Antibody design against the IrrE N-terminal-like domain-containing protein from Erysipelotrichaceae

Target sequence: MKLPKKLYICGIKFEIVEKPVICKGDTGLTRGLVNFLNDTIEIDSELSDDRKVQVLIHECLHAIFDLSGNTEICTDEKAVQSIATAVYCTLKENNLLSFL

Starting Fv, with heavy (HC) and light (LC) chains each numbered sequentially: VH: QVQLQQPGADLVRPGVSVKLSCKASGYTFTDHIMNWVKQRPGQGLEWIGMIIPSLDVPRLSQKFKDKATLTVDKSSSTAYMQLSSPTSEDSAVYYCAREHKKHSAFEYWGQGTLVTVSA VL: DIVLTQSPASLTVSLGQRATISCRASKSLGDYLHNDLEWYQQKPGQPPKLLIYRATNLQSGIPARFSGSGSRTDFTLTINPVEADDVATYYCQQDLDYPETFGGGTKLEIK

Here is the predicted structure of the unmutated complex.
């Protein structure tokens, strides 16, 4: 399974970019990053296909919460991760990606 | 007045790499993905790849992975495509095209550079 | 790779008549909200010009006699009425997935 080329989140087009090294700030490494300065979602290219989808959902939630004004939830990585995992499982178990 | 300026022609010897330019003006260069398209004489359009200027991250179609290299120079608002080891099959018009930020269609095109690889 | 099949390869119509050009995709180009299909016009010696984006939206500055329709895998460009300035080759393009791909083109001629 390959990632989509782009996603529309709250009317904004985000380009999905796979790359081997993703820096968060000056010092951190991460497996995914939503970047609002250039409207990209970066995904670690070395992840398995299933892990890439899970990380993509995680970053989409960050974008959704930020763009909808839910900044407290957006900065709660534990909450975002748990919701992303639940969304992934729900979509996968019901084959909703292929339906949509 | 968005403009993408490309040289009209380039005569190339076989095996000698050539670097094609696309100078953008009339917009913020780093805000839009730049695409490259090949058209052989009398034939259709073929997508080569794209580059995200703000990240300097290219994506190439598999067919062109070992043939083309996409780069940008942000300071001059110029996108480049280098053709390595050109052959007669690389003789074509090469267009740069700017992608619309929201709907992704190619709104603005350069006039194209005719590359002729001498036999 | 998504294959776009255009038909016909060439089309001859009289001035003032309707021209209809088909583009069929090997995979649905519709997500829930969008059909990622464009139409371009190309005249000899010129770059392509965008006519229609997202299957049905008329690009700014393009005459209303151009229209796009269809969804998922079957798309149509309609030119009605055809004028002399419309002699060109027409291409469909998908931007749903990489690599982006074009149809083979349809050459429109006026008899």
């Amino acid at each position: 399974m390959k990632l989509p080329k782009k996603l529309y989140i709250c009317g904004i087009k985000f380009e999905i970019v796979e790359k081997p090294v993703i820096c968060k700030g000056d010092t951190g490494l991460t497996r995914g990053l939503v970047n609002f300065l250039n409207d990209t979602i970066e995904i670690d290219s070395e992840l398995s296909d299933d892990r890439k989808v899970q990380v993509l959902i995680h970053e989409c939630l960050h974008a959704i919460f930020d763009l909808s004004g839910n900044t407290e939830i957006c900065t709660d990585e534990k909450a975002v991760q748990s919701i992303a995992t639940a969304v992934y499982c729900t979509l996968k178990e019901n084959n909703l990606l292929s339906f949509l | 007045q968005v403009q993408l300026q490309q040289p009209g022609a380039d005569l190339v010897r076989p095996g000698v790499s050539v670097k094609l330019s696309c100078k953008a003006s009339g917009y913020t260069f780093t805000d839009h993905i730049m695409n490259w398209v090949k058209q052989r004489p009398g034939q259709g359009l073929e997508w080569i790849g794209m580059i995200i200027p703000s990240l300097d991250v290219p994506r190439l179609s598999q067919k062109f992975k070992d043939k083309a290299t996409l780069t940008v120079d942000k300071s001059s608002s110029t996108a480049y495509m280098q053709l390595s080891s050109p052959t007669s099959e690389d003789s074509a018009v090469y267009y740069c095209a700017r992608e619309h930020k929201k709907h992704s269609a190619f709104e603005y095109w350069g006039q194209g550079t005719l590359v002729t690889v001498s036999a | 790779d998504i294959v776009l099949t255009q038909s016909p390869a060439s089309l001859t119509v009289s001035l003032g008549q309707r021209a209809t050009i088909s583009c069929r995709a090997s995979k649905s180009l519709g997500d829930y909200l969008h059909n990622d299909l464009e139409w371009y016009q190309q005249k000899p010696g010129q770059p392509p010009k965008l006519l229609i984006y997202r299957a049905t939206n008329l690009q700014s500055g393009i005459p209303a006699r151009f229209s796009g329709s269809g969804s998922r895998t079957d798309f149509t460009l309609t030119i009605n009425p055809v004028e002399a300035d419309d002699v060109a080759t027409y291409y469909c393009q998908q931007d749903l997935d990489y690599p982006e791909t074009f149809g083979g083109g349809t050459k429109l001629e006026i008899k």

All structures and binding outcomes here are predictions from a modelled interface, not measurements.

Step 1. Problem: What does the swap LC E100Y do in CDR-L3? Solution: Predicted affinity decreases sharply. The glutamate lies against target K5 and forms a salt bridge with it, whereas the tyrosine variant cannot be placed reliably. Losing the charge pair is a plausible cause. The starting design remains the parent sequence.

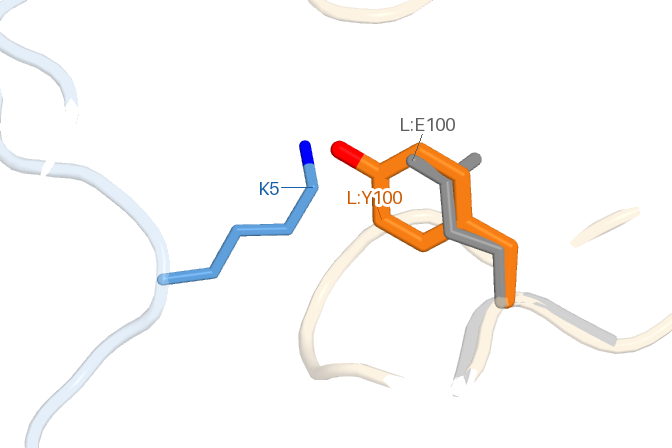
LC E100Y laid onto the earlier pose near target K5, with the old side chain gray, the new one orange and target residues blue. Throughout, dashed lines are the polar contacts of just the one model drawn; the text counts only contacts that most of the models share.

Step 2. Problem: How does HC S54K fare in CDR-H2? Solution: Predicted affinity is about the same, so the swap is dropped. Lysine still touches target N38 but lacks serine's hydrogen bond, suggesting that bond contributes little.

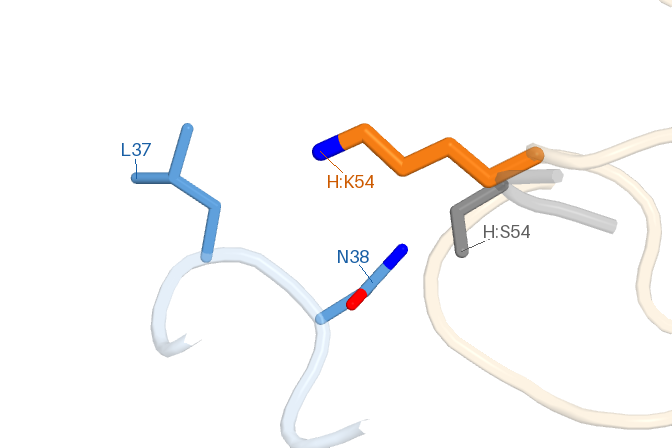
HC S54K beside target L37 and N38.

Step 3. Problem: What follows from a larger ring, LC Y98W? Solution: The modelled interaction holds steady, and tyrosine stays. Both rings rest on target K5. A hydrogen bond to target E15 gives way to one from the binder's backbone to target K2, apparently an even trade.

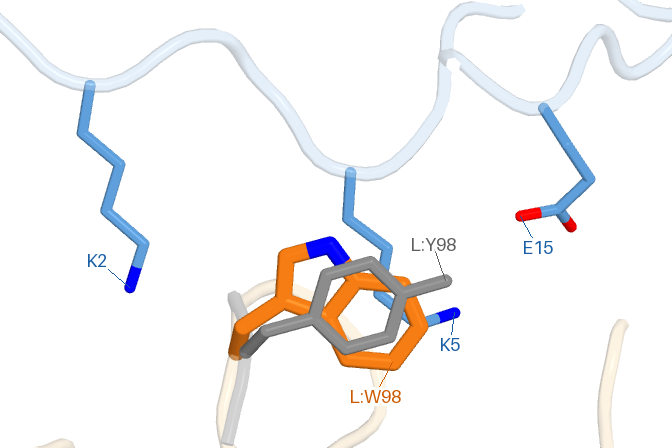
LC Y98W with target K2, K5 and E15.

Step 4. Problem: And a ring in CDR-H2, HC V57W? Solution: The modelled interaction gets stronger. Valine reaches only target V17; tryptophan also covers target K19 and hydrogen-bonds to the backbone of target E18. Its broad surface and ring NH probably both suit this strand. The swap enters the parent sequence.

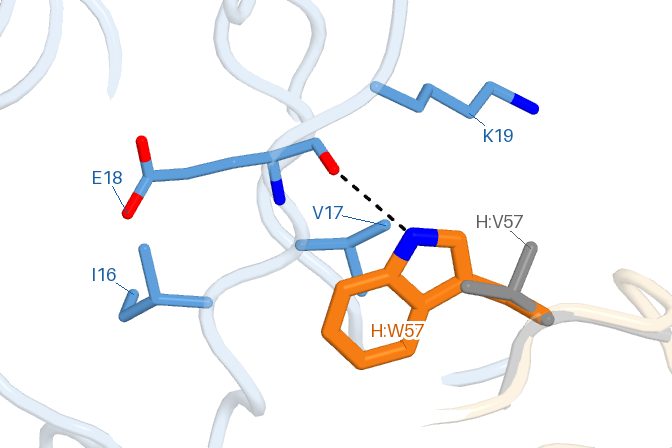
HC V57W with target I16, V17, E18 and K19.

Step 5. Problem: What comes of HC I33Y + LC L96V? Solution: Predicted affinity decreases, and neither is kept. In CDR-H1, tyrosine retains contact with target E15 and adds a hydrogen bond to the backbone of target N38, while LC 96 remains peripheral. However, target K13 loses its salt bridge to HC E99 and its backbone bond with HC K101, which may outweigh the gains.

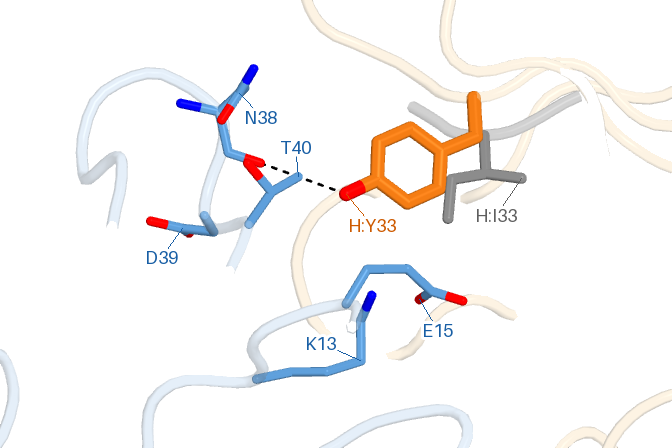
HC I33Y among target K13, E15, N38, D39 and T40.

Step 6. Problem: What if HC S54A + LC Y98F removes two hydroxyls? Solution: Predicted affinity hardly moves, leaving the parent sequence unchanged. Alanine touches target N38 instead of hydrogen-bonding to it, and phenylalanine preserves the contacts with target K2 and K5. Neither hydroxyl seems essential.

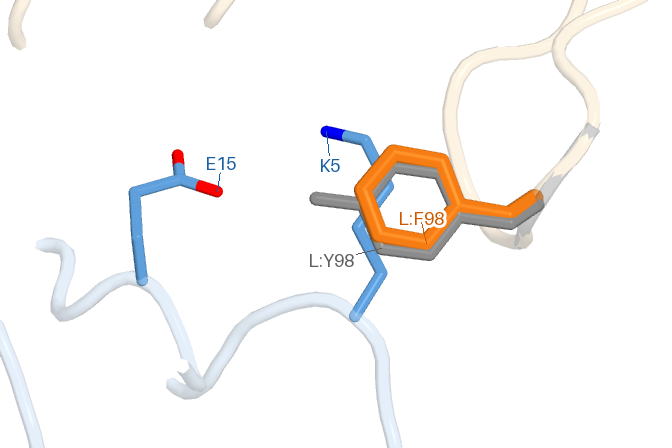
LC Y98F near target K5 and E15.

Step 7. Problem: Where does HC I33Y + HC L55A lead? Solution: Predicted affinity decreases greatly, and the pair is discarded. Beforehand, HC I33 meets target E15, and HC L55 meets target V17, N38 and T40. Alanine may leave that patch uncovered, but the variant has no trustworthy placement, and neither swap is tested alone.

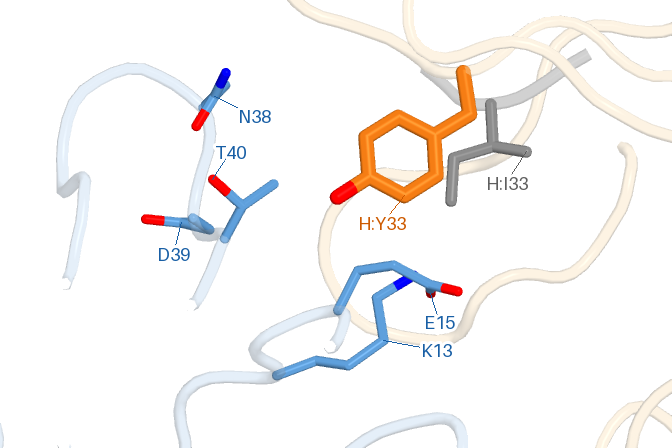
HC I33Y with target K13, E15, N38, D39 and T40.

Step 8. Problem: What is the effect of HC I52M + LC D31I? Solution: Predicted affinity increases. In CDR-H2, methionine settles against target E15, V17 and T40, which isoleucine only grazes. In CDR-L1, the new isoleucine meets target K6 and Y8, where aspartate has no stable contact. Fuller packing at either site could explain the gain, and both swaps carry forward.

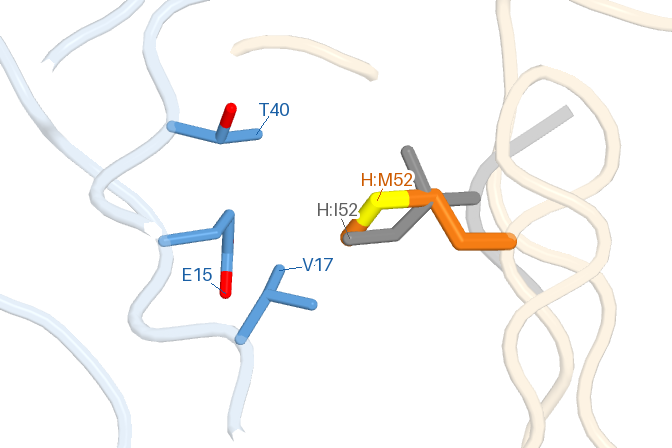
HC I52M beside target E15, V17 and T40.

Step 9. Problem: How does CDR-H3 respond to HC K102E + HC S104N? Solution: The modelled interaction gets stronger, and both join the parent sequence. Serine hydrogen-bonds only to target K13, while asparagine links target K6, K13 and E15. HC 102 keeps its backbone bond to target K13, and its reversed charge may suit the nearby lysines. The two contributions cannot be separated.

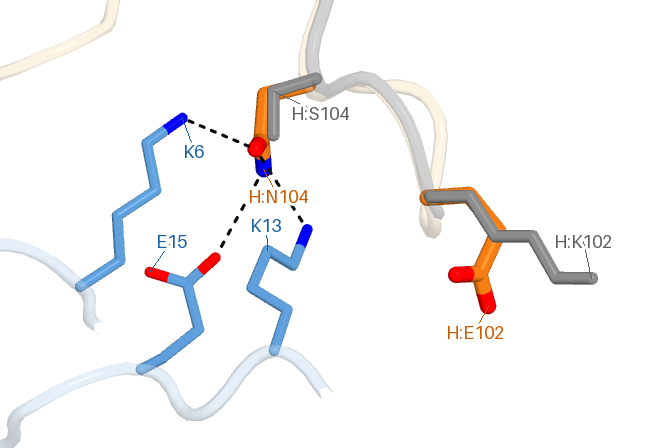
HC S104N + HC K102E with target K6, K13 and E15.

Step 10. Problem: What does extra bulk from HC L55F bring? Solution: The modelled interaction gets weaker, so leucine stays. Phenylalanine retains target V17 and E42 and adds target T40, but HC M52 loses its own contact with that threonine. The ring may crowd its neighbour.

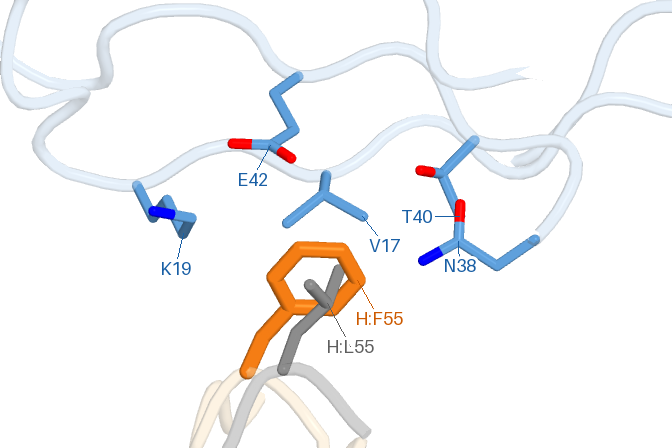
HC L55F among target V17, K19, N38, T40 and E42.

Step 11. Problem: What happens with LC L96S + LC Y98F? Solution: Predicted affinity decreases steeply, and the parent sequence stands. Local contacts with target K2, K5 and K6 are unchanged and do not explain it. Farther off, target E18 loses HC W57 packing and the HC R59 salt bridge. Since phenylalanine is tolerated in step 6, serine is the likelier cause, perhaps by unsettling CDR-L3.

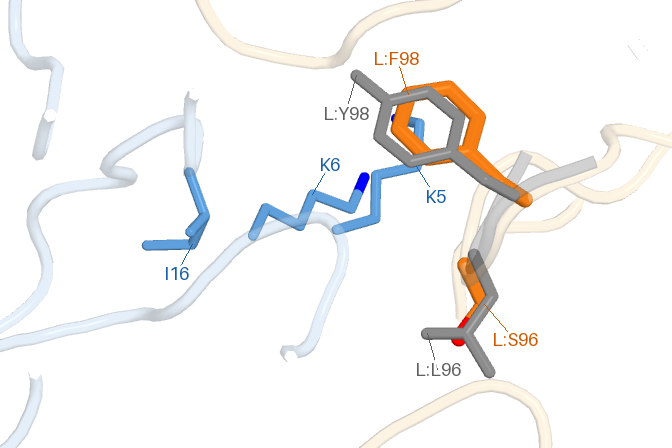
LC Y98F + LC L96S with target K5, K6 and I16.

Step 12. Problem: How does the charge-preserving pair HC R59K + LC D36E compare? Solution: Predicted affinity stays level, and neither is adopted. Lysine gives up arginine's salt bridge to target E18, while glutamate keeps the bridge to target K6 and adds packing there. The effects may cancel, or both may be small.

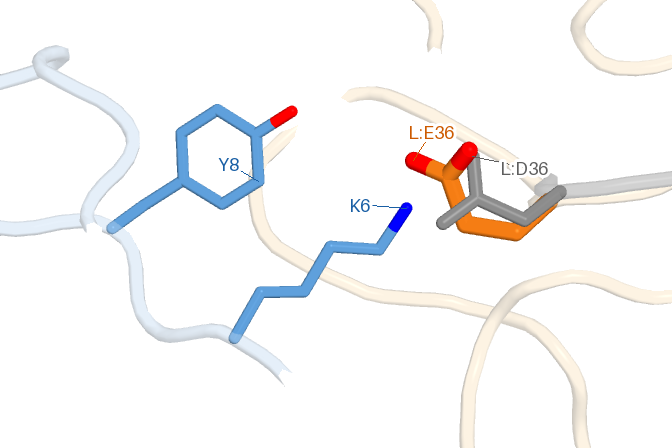
LC D36E near target K6 and Y8.

Step 13. Problem: What about LC Y32F in CDR-L1? Solution: The modelled interaction is essentially unchanged, and tyrosine remains. Either ring lies against target Y8 and G11, so the hydroxyl appears dispensable.

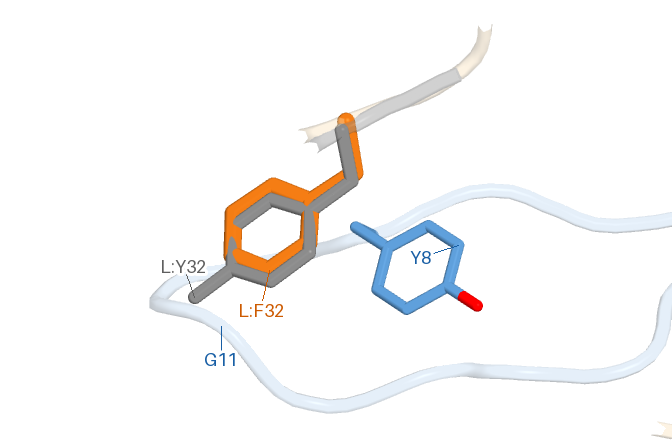
LC Y32F beside target Y8 and G11.

Step 14. Problem: What results from HC E99L + LC L96I? Solution: The modelled interaction gets much weaker, and both are dropped. Leucine removes a negative charge near target E15 but finds no stable contact, and LC 96 still only brushes target K6 and K5. As in step 11, contacts with target E18 and the HC E102 bond to target K13 are lost. Either original residue may support loop shape.

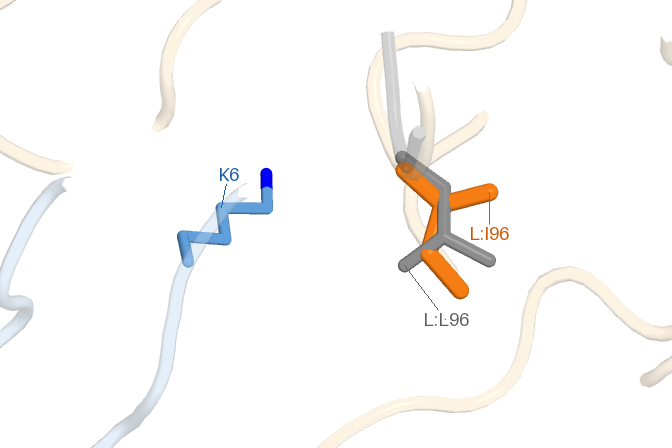
LC L96I near target K6.

Step 15. Problem: What does adding a charge through HC N104D do? Solution: Predicted affinity is much as before, so asparagine stays. Aspartate replaces hydrogen bonds with salt bridges to target K6 and K13, but sits close to the negative target E15. Repulsion plausibly offsets attraction.

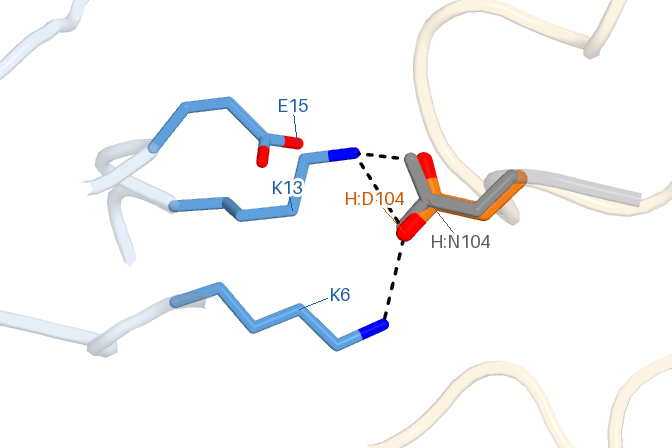
HC N104D with target K6, K13 and E15.

Step 16. Problem: How does LC D95E + LC P99K play out? Solution: A large decrease in predicted affinity rules the pair out. Aspartate makes backbone hydrogen bonds to target K5 and K6 and a salt bridge to the latter; the longer glutamate scarcely reaches either. LC 99 has no stable target contact before or after, though losing proline could reshape the loop.

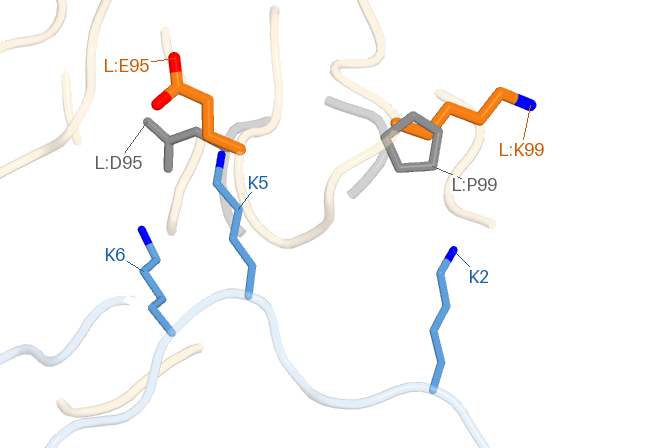
LC D95E + LC P99K with target K2, K5 and K6.

Step 17. Problem: What do we get from HC W57F + LC P99D? Solution: The modelled interaction gets weaker, and the parent sequence is retained. Phenylalanine lies on target E18, K19 and P20, giving up target V17 and the hydrogen bond to the strand's backbone. That fits step 4, although the new aspartate, which just grazes target K2, may share the responsibility.

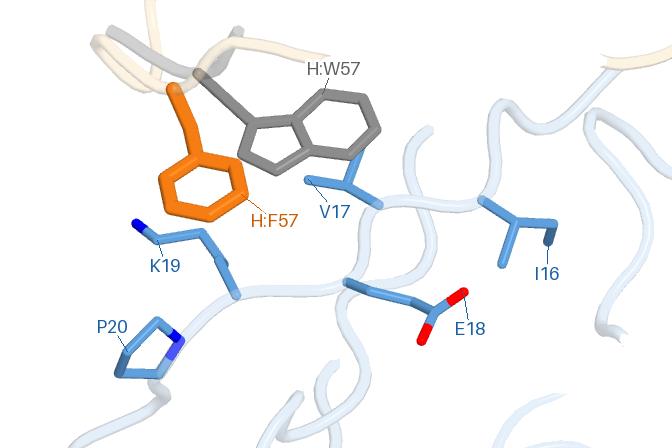
HC W57F with target I16, V17, E18, K19 and P20.

The best design overall carries HC I52M + HC V57W + HC K102E + HC S104N + LC D31I. Its predicted affinity is far above that of the start, and its interface is modelled with moderate confidence.

Final sequence: VH: QVQLQQPGADLVRPGVSVKLSCKASGYTFTDHIMNWVKQRPGQGLEWIGMIMPSLDWPRLSQKFKDKATLTVDKSSSTAYMQLSSPTSEDSAVYYCAREHKEHNAFEYWGQGTLVTVSA VL: DIVLTQSPASLTVSLGQRATISCRASKSLGIYLHNDLEWYQQKPGQPPKLLIYRATNLQSGIPARFSGSGSRTDFTLTINPVEADDVATYYCQQDLDYPETFGGGTKLEIK

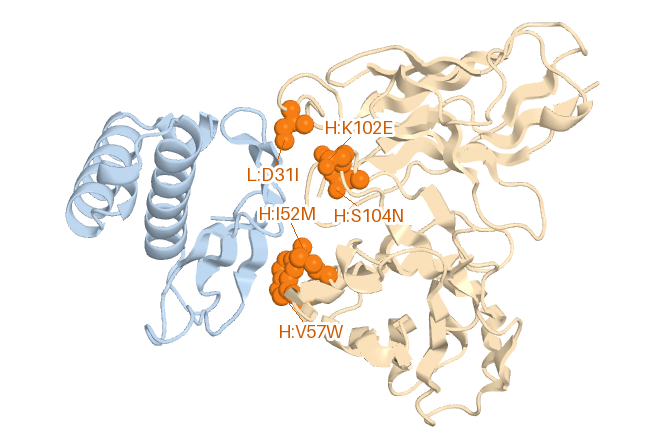
The final complex, with the target pale blue, the binder pale orange and side chains that differ from the start as orange spheres.

What, then, does this target want? Around target V17, the predictions favor fitted hydrophobic side chains: methionine at HC 52, leucine at HC 55 and tryptophan at HC 57, which also bonds to the backbone of target E18. Around target Y8, they favor nonpolar and aromatic cover from LC I31, Y32 and H34. Target K5 and K6 call for acidic partners, supplied by LC E100, D95 and D36, with a ring at LC 98 against target K5. Where target K6, K13 and E15 converge, asparagine or aspartate serves at HC 104, while HC 101 and 102 hold target K13 through backbone bonds.

The predictions argue against trading the acid at LC 100 for tyrosine or enlarging HC 55 to phenylalanine. Paired swaps also suggest caution with tyrosine at HC 33, smaller residues at HC 55 or 57, and a longer acid at LC 95. LC L96, LC P99 and HC E99 are probably best left alone: they make little direct contact, yet every pair that alters one lowers predicted affinity.